Biochemist: An arginine on a target strand meets an antibody aspartate, with nonpolar side chains gathered around it. This is our site on a bacterial single-stranded DNA-binding protein.

The target reads: MSQYSINRVVLVGRLTQDPELRALPSGTSVCAMRIACNSRQRDADGTYSERPNYFDVSSFGAAGENVAEFMRKGSRVAIDGRLEWREWEAEQKKRQAVSIVADSVMFLDSPGERRAEEGGELAGVGAGGADDGLDF

The starting antibody Fv reads: VH: EVQLVQSGAEVKKPGESLRISCKGSGYDFAVSVVEWVRQMPGKGLEWMGDILPEYDATNYSPSFQGHVTISADKSISTAYLQWSSLKASDTAMYYCARKHFFGNTSADYWGQGTLVTVSS VL: DIVMTQTPLSLPVTPGEPASISCKSSQSLVKRRSGENYLTWYLQKPGQSPQLLIYWASDRASGVPDRFSGSGSGTDFTLKISRVEAEDVGVYYCQNTYTIPRTFGQGTKLEIK

In silico complex, binder last:
Amino acid sequence: MSQYSINRVVLVGRLTQDPELRALPSGTSVCAMRIACNSRQRDADGTYSERPNYFDVSSFGAAGENVAEFMRKGSRVAIDGRLEWREWEAEQKKRQAVSIVADSVMFLDSPGERRAEEGGELAGVGAGGADDGLDF
Amino acid sequence: EVQLVQSGAEVKKPGESLRISCKGSGYDFAVSVVEWVRQMPGKGLEWMGDILPEYDATNYSPSFQGHVTISADKSISTAYLQWSSLKASDTAMYYCARKHFFGNTSADYWGQGTLVTVSS
Amino acid sequence: DIVMTQTPLSLPVTPGEPASISCKSSQSLVKRRSGENYLTWYLQKPGQSPQLLIYWASDRASGVPDRFSGSGSGTDFTLKISRVEAEDVGVYYCQNTYTIPRTFGQGTKLEIK
């Protein structure tokens, strides 16, 4: 009997800043993202409030290159990926952190919104435009 | 407290190799971009390149591509700037700086600088 | 490469008076979708490392006095100091933080008359 771990992360949110592309020593691309993914929380009086969460996500290779090319601050994105844990020692104390590595990145902005951003001068297609879902 | 502490001043001859260092503390070094900036004597600032230490992932200015190597050792929270063969024109002050977290484009903490003098 | 041009290169100012520094880029620093201007200002005081003043053209860094303000968009940017103090002496740099390489302007040396 093999024992398998499950390590899956699914996020839908918006980029808080422009993604940045870099190269590994091997030449493979990596793109770093920070994603806002808010939670809803029921208060004691029965009303709801939002609590912001910010997650750092890395995407590698062609997927990372596509993120850097097509996404900007405010872009809506879906992530399917995994957690990576690490530990280090600083100032004689152990520190730990968790990073997210994307296996898939889905672009959730509408085609009209993406075209306007790319073209710069294209007329306001997004005013009353259809919500068509993902597009590259 | 966030600090970037650079290695000491260097006096070298043309053709020699050199590696200078920048040790970060008080923050998560591996996930914060470190950049290198040159300032030649009496001159302005020049961006050389940067590194995300978590993956040793770099960007270089075309002016420095192939002349310098930027690297990091996240186990000791240290970034490096290295020359395989120094030139007299490499005489300058070299700063390291931390960018804000992922994707940030501004450098909020700076090292004290490392003076490198290259003369025959 | 985006060329960053600062004017003036030297700026003598009487304490208490306003100061204004221009920075022009050879290409737009505006992201089309968000409208963010990726222009950063630094101050290097005599004998010190640079310090961050303004990012995204107009946002003050933590601890920066509100007498400093940034403005502009696209290719034309301005740093203003509403009332210059003696501690403001140094060289001011703008930087392209949109593209690689992240080029700096030539610097503007602010001096007290």
């Amino acid at each position: 009997m093999s024992q398998y771990s499950i390590n899956r992360v699914v996020l839908v949110g918006r980029l808080t800043q422009d993604p940045e592309l870099r190269a590994l020593p091997s030449g493979t691309s990596v793109c770093a993202m920070r994603i806002a993914c808010n939670s809803r929380q029921r208060d004691a009086d029965g009303t709801y409030s939002e609590r912001p969460n910010y997650f750092d996500v890395s995407s590698f290779g062609a997927a990372g290159e596509n993120v850097a090319e097509f996404m900007r601050k405010g872009s809506r994105v879906a992530i399917d990926g995994r957690l990576e844990w690490r530990e280090w020692e600083a100032e004689q104390k152990k520190r730990q952190a968790v990073s997210i590595v994307a296996d898939s990145v889905m672009f959730l902005d509408s085609p009209g919104e993406r075209r306007a951003e790319e073209g710069g001068e294209l007329a306001g297609v997004g005013a009353g435009g259809a919500d068509d879902g993902l597009d590259f | 407290e966030v600090q970037l502490v650079q290695s000491g001043a260097e006096v070298k001859k043309p053709g020699e190799s050199l590696r200078i260092s920048c040790k970060g503390s008080g923050y998560d070094f591996a996930v914060s971009v470190v950049e290198w900036v040159r300032q030649m004597p009496g001159k302005g600032l020049e961006w050389m390149g940067d590194i995300l230490p978590e993956y040793d992932a770099t960007n270089y200015s075309p002016s420095f591509q192939g002349h310098v190597t930027i690297s990091a050792d996240k186990s000791i929270s240290t970034a490096y700037l290295q020359w395989s063969s120094l030139k007299a024109s490499d005489t300058a002050m070299y700063y390291c700086a931390r960018k804000h977290f992922f994707g940030n484009t501004s450098a909020d903490y700076w090292g004290q600088g490392t003076l490198v003098t290259v003369s025959s | 490469d985006i060329v960053m041009t600062q004017t003036p290169l030297s700026l003598p100012v009487t304490p208490g008076e306003p100061a204004s520094i221009s920075c022009k880029s050879s290409q737009s620093l505006v992201k089309r979708r968000s409208g963010e201007n990726y222009l950063t200002w630094y101050l290097q005081k005599p004998g010190q490392s640079p310090q961050l003043l303004i990012y995204w053209a107009s946002d003050r860094a933590s601890g920066v006095p509100d007498r400093f303000s940034g403005s502009g968009s696209g290719t034309d940017f301005t740093l203003k100091i509403s009332r210059v103090e003696a501690e403001d002496v140094g060289v001011y740099y703008c930087q392209n933080t949109y593209t690689i390489p992240r080029t700096f302007g030539q610097g503007t040396k602010l001096e007290i008359k």

Structural biologist: That is Arg22, paired with HC Asp50. HC and LC mark the binder's heavy and light chains, each numbered sequentially; unmarked residues are the target's. All structures and binding effects here are computed, not measured. Each variant is compared with the baseline, the best design so far.

Biochemist: HC Thr58, in CDR-H2, grazes Arg22. Which way does affinity move with HC T58Y?

Structural biologist: Nowhere; predicted affinity stays put. The tyrosine hydrogen-bonds to the Ala23 and Leu24 backbone and rests on Leu24 and Pro25. HC Tyr55 loses Leu24, however, so the contacts may simply trade off.

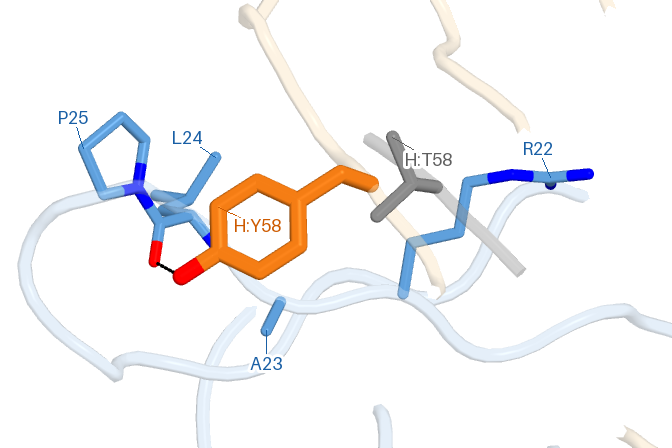
HC T58Y beside Arg22, Ala23, Leu24 and Pro25, with the old side chain gray, the new one orange and target residues blue. The close-ups each come from a single predicted structure, whose polar contacts are dashed; the text follows the consensus of the predictions, so the two can differ.

Biochemist: HC Phe102, in CDR-H3, lies against Ala32 and Asp56 and makes a backbone hydrogen bond to Gln17. Does HC F102Y disrupt association?

Structural biologist: No, modelled association is unaffected. Tyrosine only skims Gln17 and Arg34, but LC Lys31 gains a hydrogen bond to the Met71 backbone, perhaps compensating.

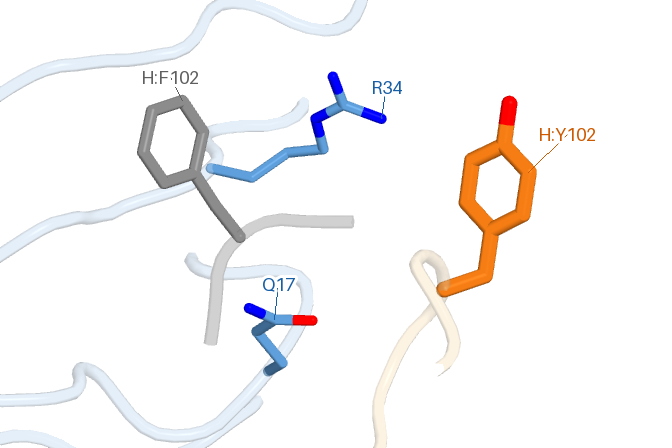
HC F102Y near Gln17 and Arg34, with the old binder superposed on the new pose.

Biochemist: LC Glu36, in CDR-L1, leans on Lys73 and forms a salt bridge with it. Claim: LC E36D binds about as well as the baseline. True or false?

Structural biologist: True, as predicted. The shorter acid keeps the salt bridge, suggesting that charge matters more than length.

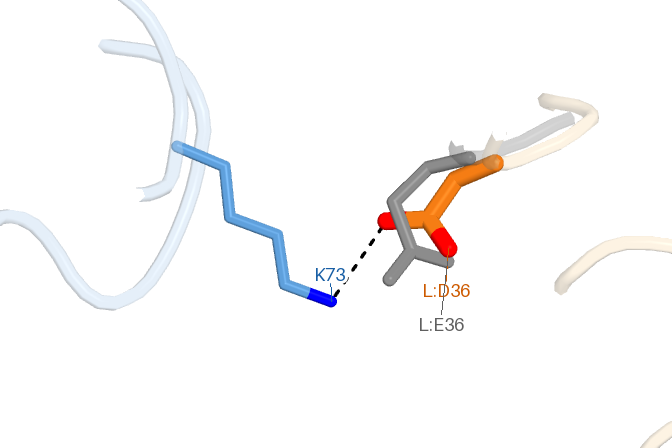
LC E36D beside Lys73.

Biochemist: HC Glu54, in CDR-H2, brushes Arg86. Where does HC E54Q take affinity?

Structural biologist: Upward, by prediction, making this the baseline. Glutamine hydrogen-bonds to Ser99, probably helped by an amide's ability to donate as well as accept. LC Lys31 also reaches the Met71 backbone and LC Trp56 meets Lys73, though HC Phe102 loses its bond to Gln17.

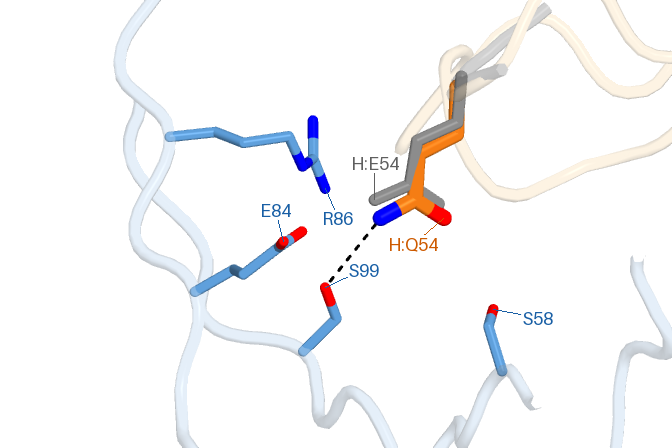
HC E54Q among Ser58, Glu84, Arg86 and Ser99.

Biochemist: HC Gly103, in CDR-H3, has no lasting target contact. Does HC G103R disrupt association?

Structural biologist: No, predicted association is promoted, and the edit joins the baseline. Arginine forms a salt bridge with Asp56 and lies along Arg34, despite their like charges. The pose shifts: HC Leu52 and HC Ala57 engage Arg22 and HC Phe101 meets Val30, while HC Gln54 releases Ser99. The salt bridge and the reseating may both contribute.

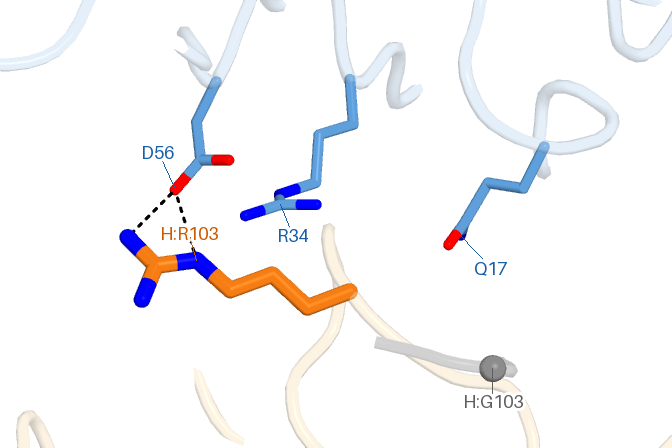
HC G103R with Gln17, Arg34 and Asp56, the old binder superposed on the new pose.

Biochemist: Next door, HC Asn104 skims Gln17 and Glu20. True or false: HC N104T and the baseline bind about equally?

Structural biologist: True, in the model. Threonine is just as peripheral, so this side chain probably contributes little.

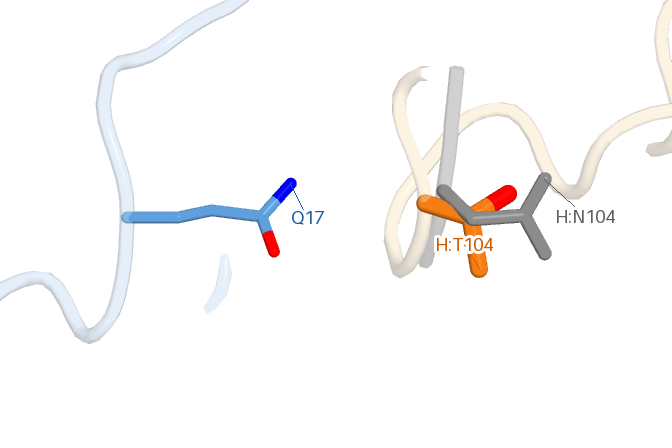
HC N104T near Gln17.

Biochemist: LC Tyr38, in CDR-L1, sits against Asp18 in a target loop and hydrogen-bonds to it. Which way does affinity go with LC Y38F?

Structural biologist: Downward, in the prediction. The ring stays against Asp18, but the hydrogen bond goes with the hydroxyl. A purely nonpolar group likely makes a poor neighbor for that carboxylate.

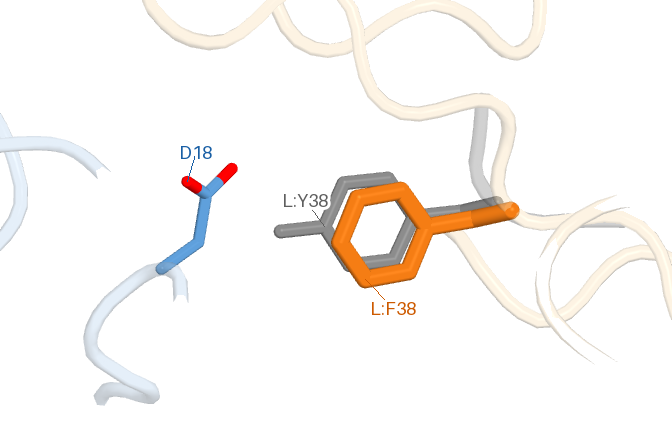
LC Y38F beside Asp18.

Biochemist: In the same CDR, LC Lys31 contacts Asp18 and hydrogen-bonds to the Pro19 backbone. Does LC K31R disrupt association?

Structural biologist: No, computed association is unchanged. Arginine bonds to the Ala68 backbone instead, apparently an even exchange.

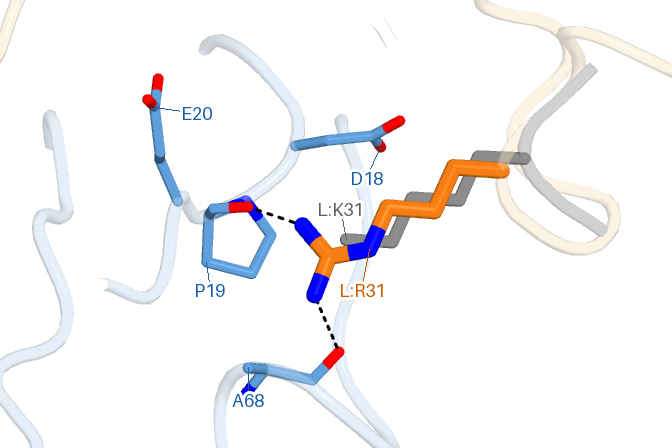
LC K31R with Asp18, Pro19, Glu20 and Ala68.

Biochemist: LC Y38N replaces the tyrosine bonded to Asp18 with a small amide. Claim: it binds about as well as the baseline. True or false?

Structural biologist: True, by prediction. Asparagine hardly reaches Asp18, but LC Glu36 now contacts that residue and LC Arg102 forms a salt bridge with Glu20. Those contacts, and keeping a polar group here, may explain the difference from phenylalanine.

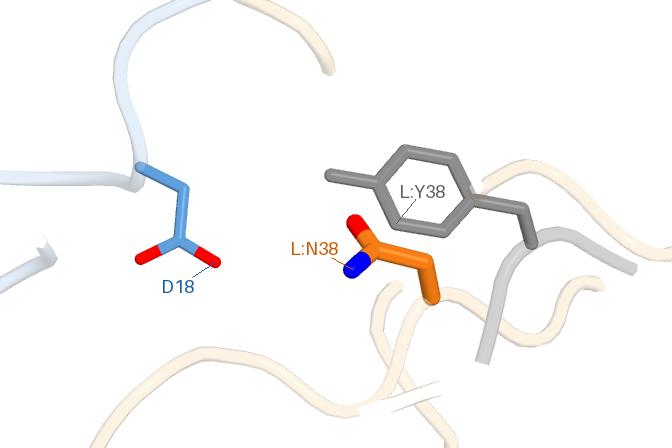
LC Y38N near Asp18.

Biochemist: LC E36K reverses the charge that pairs with Lys73. Which direction does affinity take?

Structural biologist: Steeply downward, in the model. Lysine finds no stable partner, and neighboring LC residues lose contacts with Asp18, Pro19 and Arg72. Since either acid serves here, the lost salt bridge and repulsion from Lys73 probably unsettle the loop.

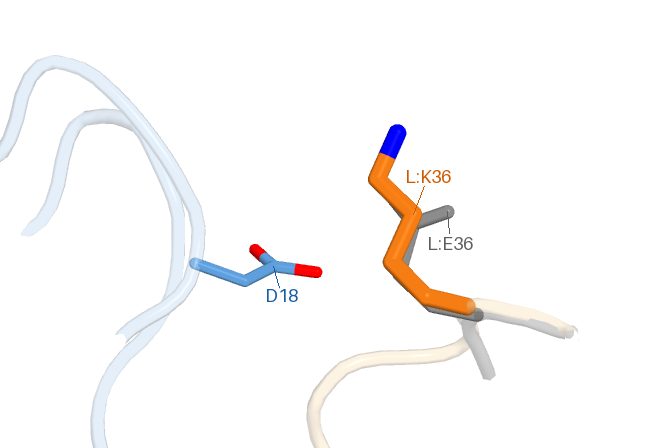
LC E36K near Asp18, with the old binder superposed on the new pose.

Biochemist: HC Asn59, in CDR-H2, just reaches Arg22. Does HC N59F disrupt association?

Structural biologist: No, predicted association holds steady. The ring settles against Arg22, but HC Phe102 leaves Ser58 and LC Lys31 leaves Asp18 and Pro19, possibly cancelling any benefit.

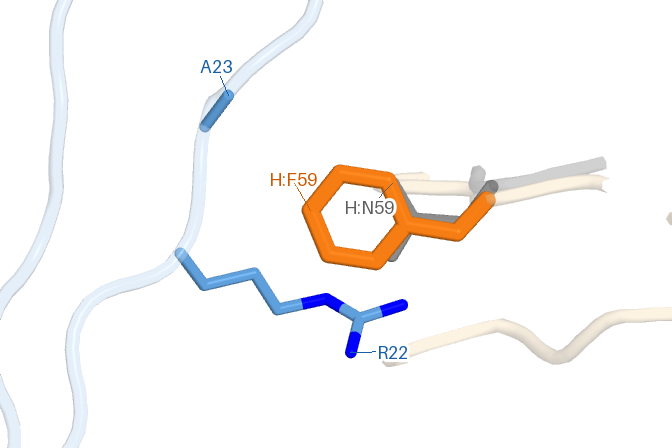
HC N59F beside Arg22 and Ala23.

Biochemist: HC Asp28, in CDR-H1, forms a salt bridge with Arg86 and rests on Trp88. True or false: HC D28N binds about like the baseline?

Structural biologist: False; it is predicted to bind far worse. Asparagine still touches Trp88 and hydrogen-bonds to Arg86, while LC Lys31 loses its bond to Pro19. With the shape nearly preserved, the missing negative charge is the likely cause.

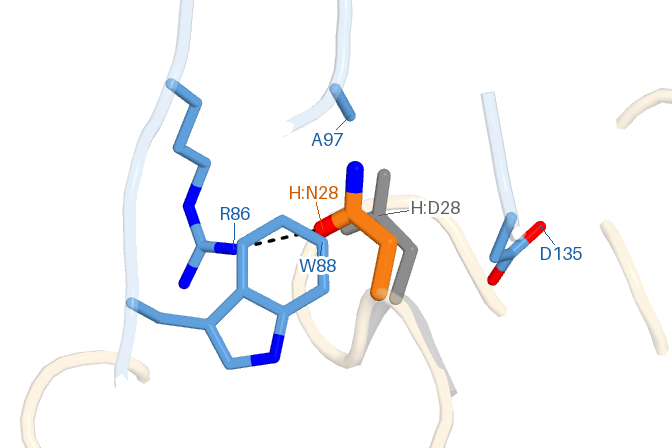
HC D28N with Arg86, Trp88, Ala97 and Asp135, the old binder superposed on the new pose.

Biochemist: HC Lys99, at the base of CDR-H3, forms a salt bridge with Glu20. Where does affinity move with HC K99Y?

Structural biologist: Upward, as computed, and the baseline takes this edit too. Tyrosine only grazes Arg22, while HC Thr105 gains contact with Glu20 and LC Arg33 with Glu118. Removing a positive charge near Arg22 may help, but the contacts don't fully explain the gain.

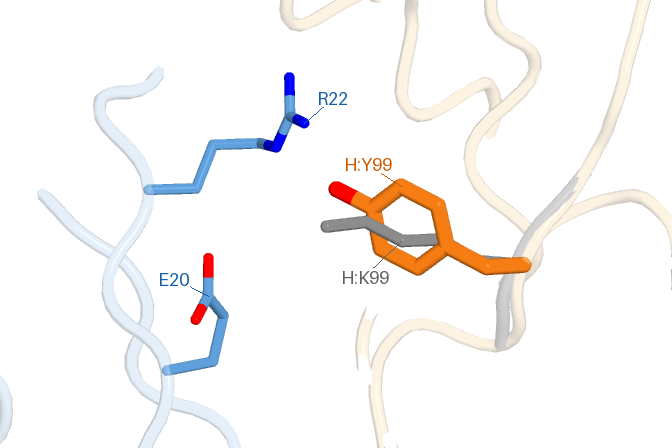
HC K99Y beside Glu20 and Arg22.

Biochemist: LC Y38R swaps the tyrosine on Asp18 for a positive side chain. Does that disrupt association?

Structural biologist: No, modelled association is about the same. Arginine hydrogen-bonds to the Asp18 backbone and pairs with Glu20, while LC Lys31 moves from Asp18 and Pro19 to Glu69. This again suggests that the position accepts varied polar groups.

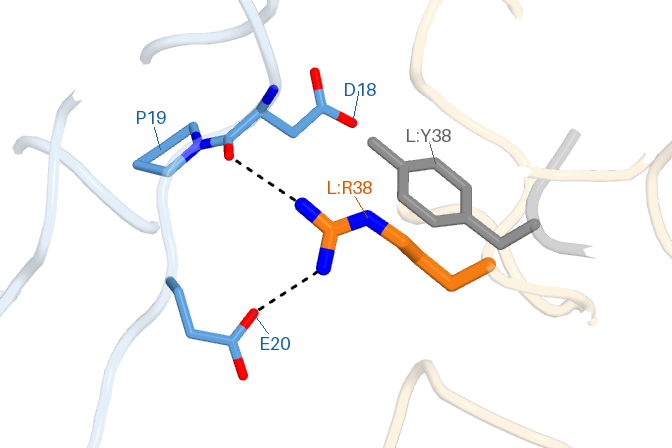
LC Y38R with Asp18, Pro19 and Glu20.

Biochemist: HC His100, in CDR-H3, brushes Asp56. Claim: HC H100N and the baseline bind about equally. True or false?

Structural biologist: True, according to the prediction. Asparagine makes no persistent contact, and histidine probably had little to lose.

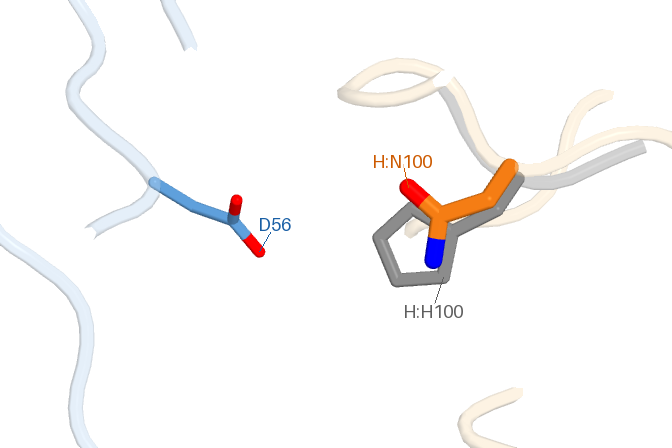
HC H100N near Asp56.

Biochemist: HC Thr105, also in CDR-H3, sits against Glu20. Which way does HC T105W send affinity?

Structural biologist: Sharply downward, by prediction. Tryptophan hydrogen-bonds to Gln17 and contacts Asp18 and Glu20, but the pose shifts. HC Leu52, HC Ala57 and HC Phe101 lose their hold on Arg22, and HC Asp50 comes near the like-charged Glu20. The bulky ring probably levers the binder out of position.

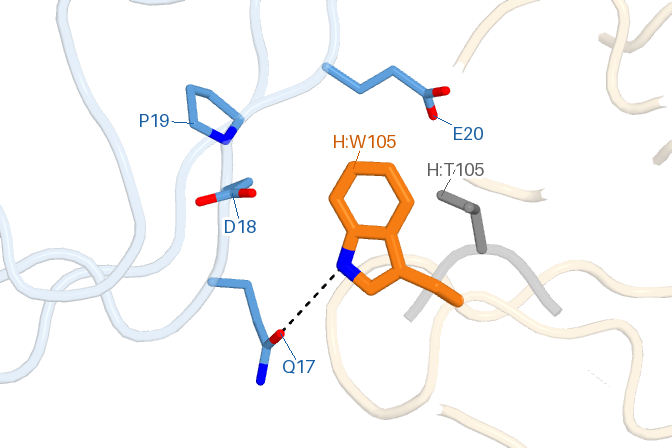
HC T105W among Gln17, Asp18, Pro19 and Glu20.

Biochemist: Which design is best overall?

Structural biologist: The one carrying HC E54Q/K99Y/G103R. It is predicted to bind far better than the start, with a confidently modelled interface.

Its sequence is: VH: EVQLVQSGAEVKKPGESLRISCKGSGYDFAVSVVEWVRQMPGKGLEWMGDILPQYDATNYSPSFQGHVTISADKSISTAYLQWSSLKASDTAMYYCARYHFFRNTSADYWGQGTLVTVSS VL: DIVMTQTPLSLPVTPGEPASISCKSSQSLVKRRSGENYLTWYLQKPGQSPQLLIYWASDRASGVPDRFSGSGSGTDFTLKISRVEAEDVGVYYCQNTYTIPRTFGQGTKLEIK

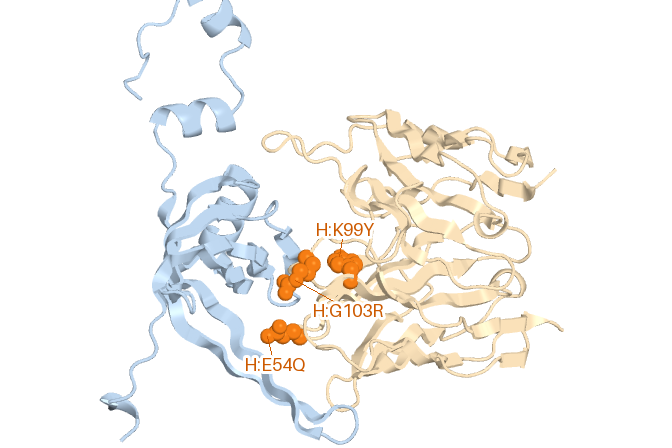
The whole final complex, with the target pale blue, the binder pale orange and the side chains that differ from the start as orange spheres.

Biochemist: So what does this target want from a binder?

Structural biologist: The predictions favor keeping Arg22 enclosed, with HC Asp50 supplying the counter-charge and HC Val33, Leu52, Ala57 and Phe101 packed around it. Nearby, the rings of HC Tyr55 and HC Phe102 cover Leu24, Val30, Phe60 and Ala32.

They also favor an acid at HC 28 for Arg86, arginine at HC 103 for Asp56, glutamine over glutamate at HC 54, and tyrosine over lysine at HC 99. LC 38 suits a polar group facing Asp18. LC 36 accepts either acid, although its Lys73 bridge is not among the final model's main contacts.

They argue against neutralizing HC 28, a positive charge at LC 36, a nonpolar ring at LC 38 and bulk at HC 105. Extra local contacts, as at HC 58 and HC 59, bring no predicted gain when others are lost in exchange.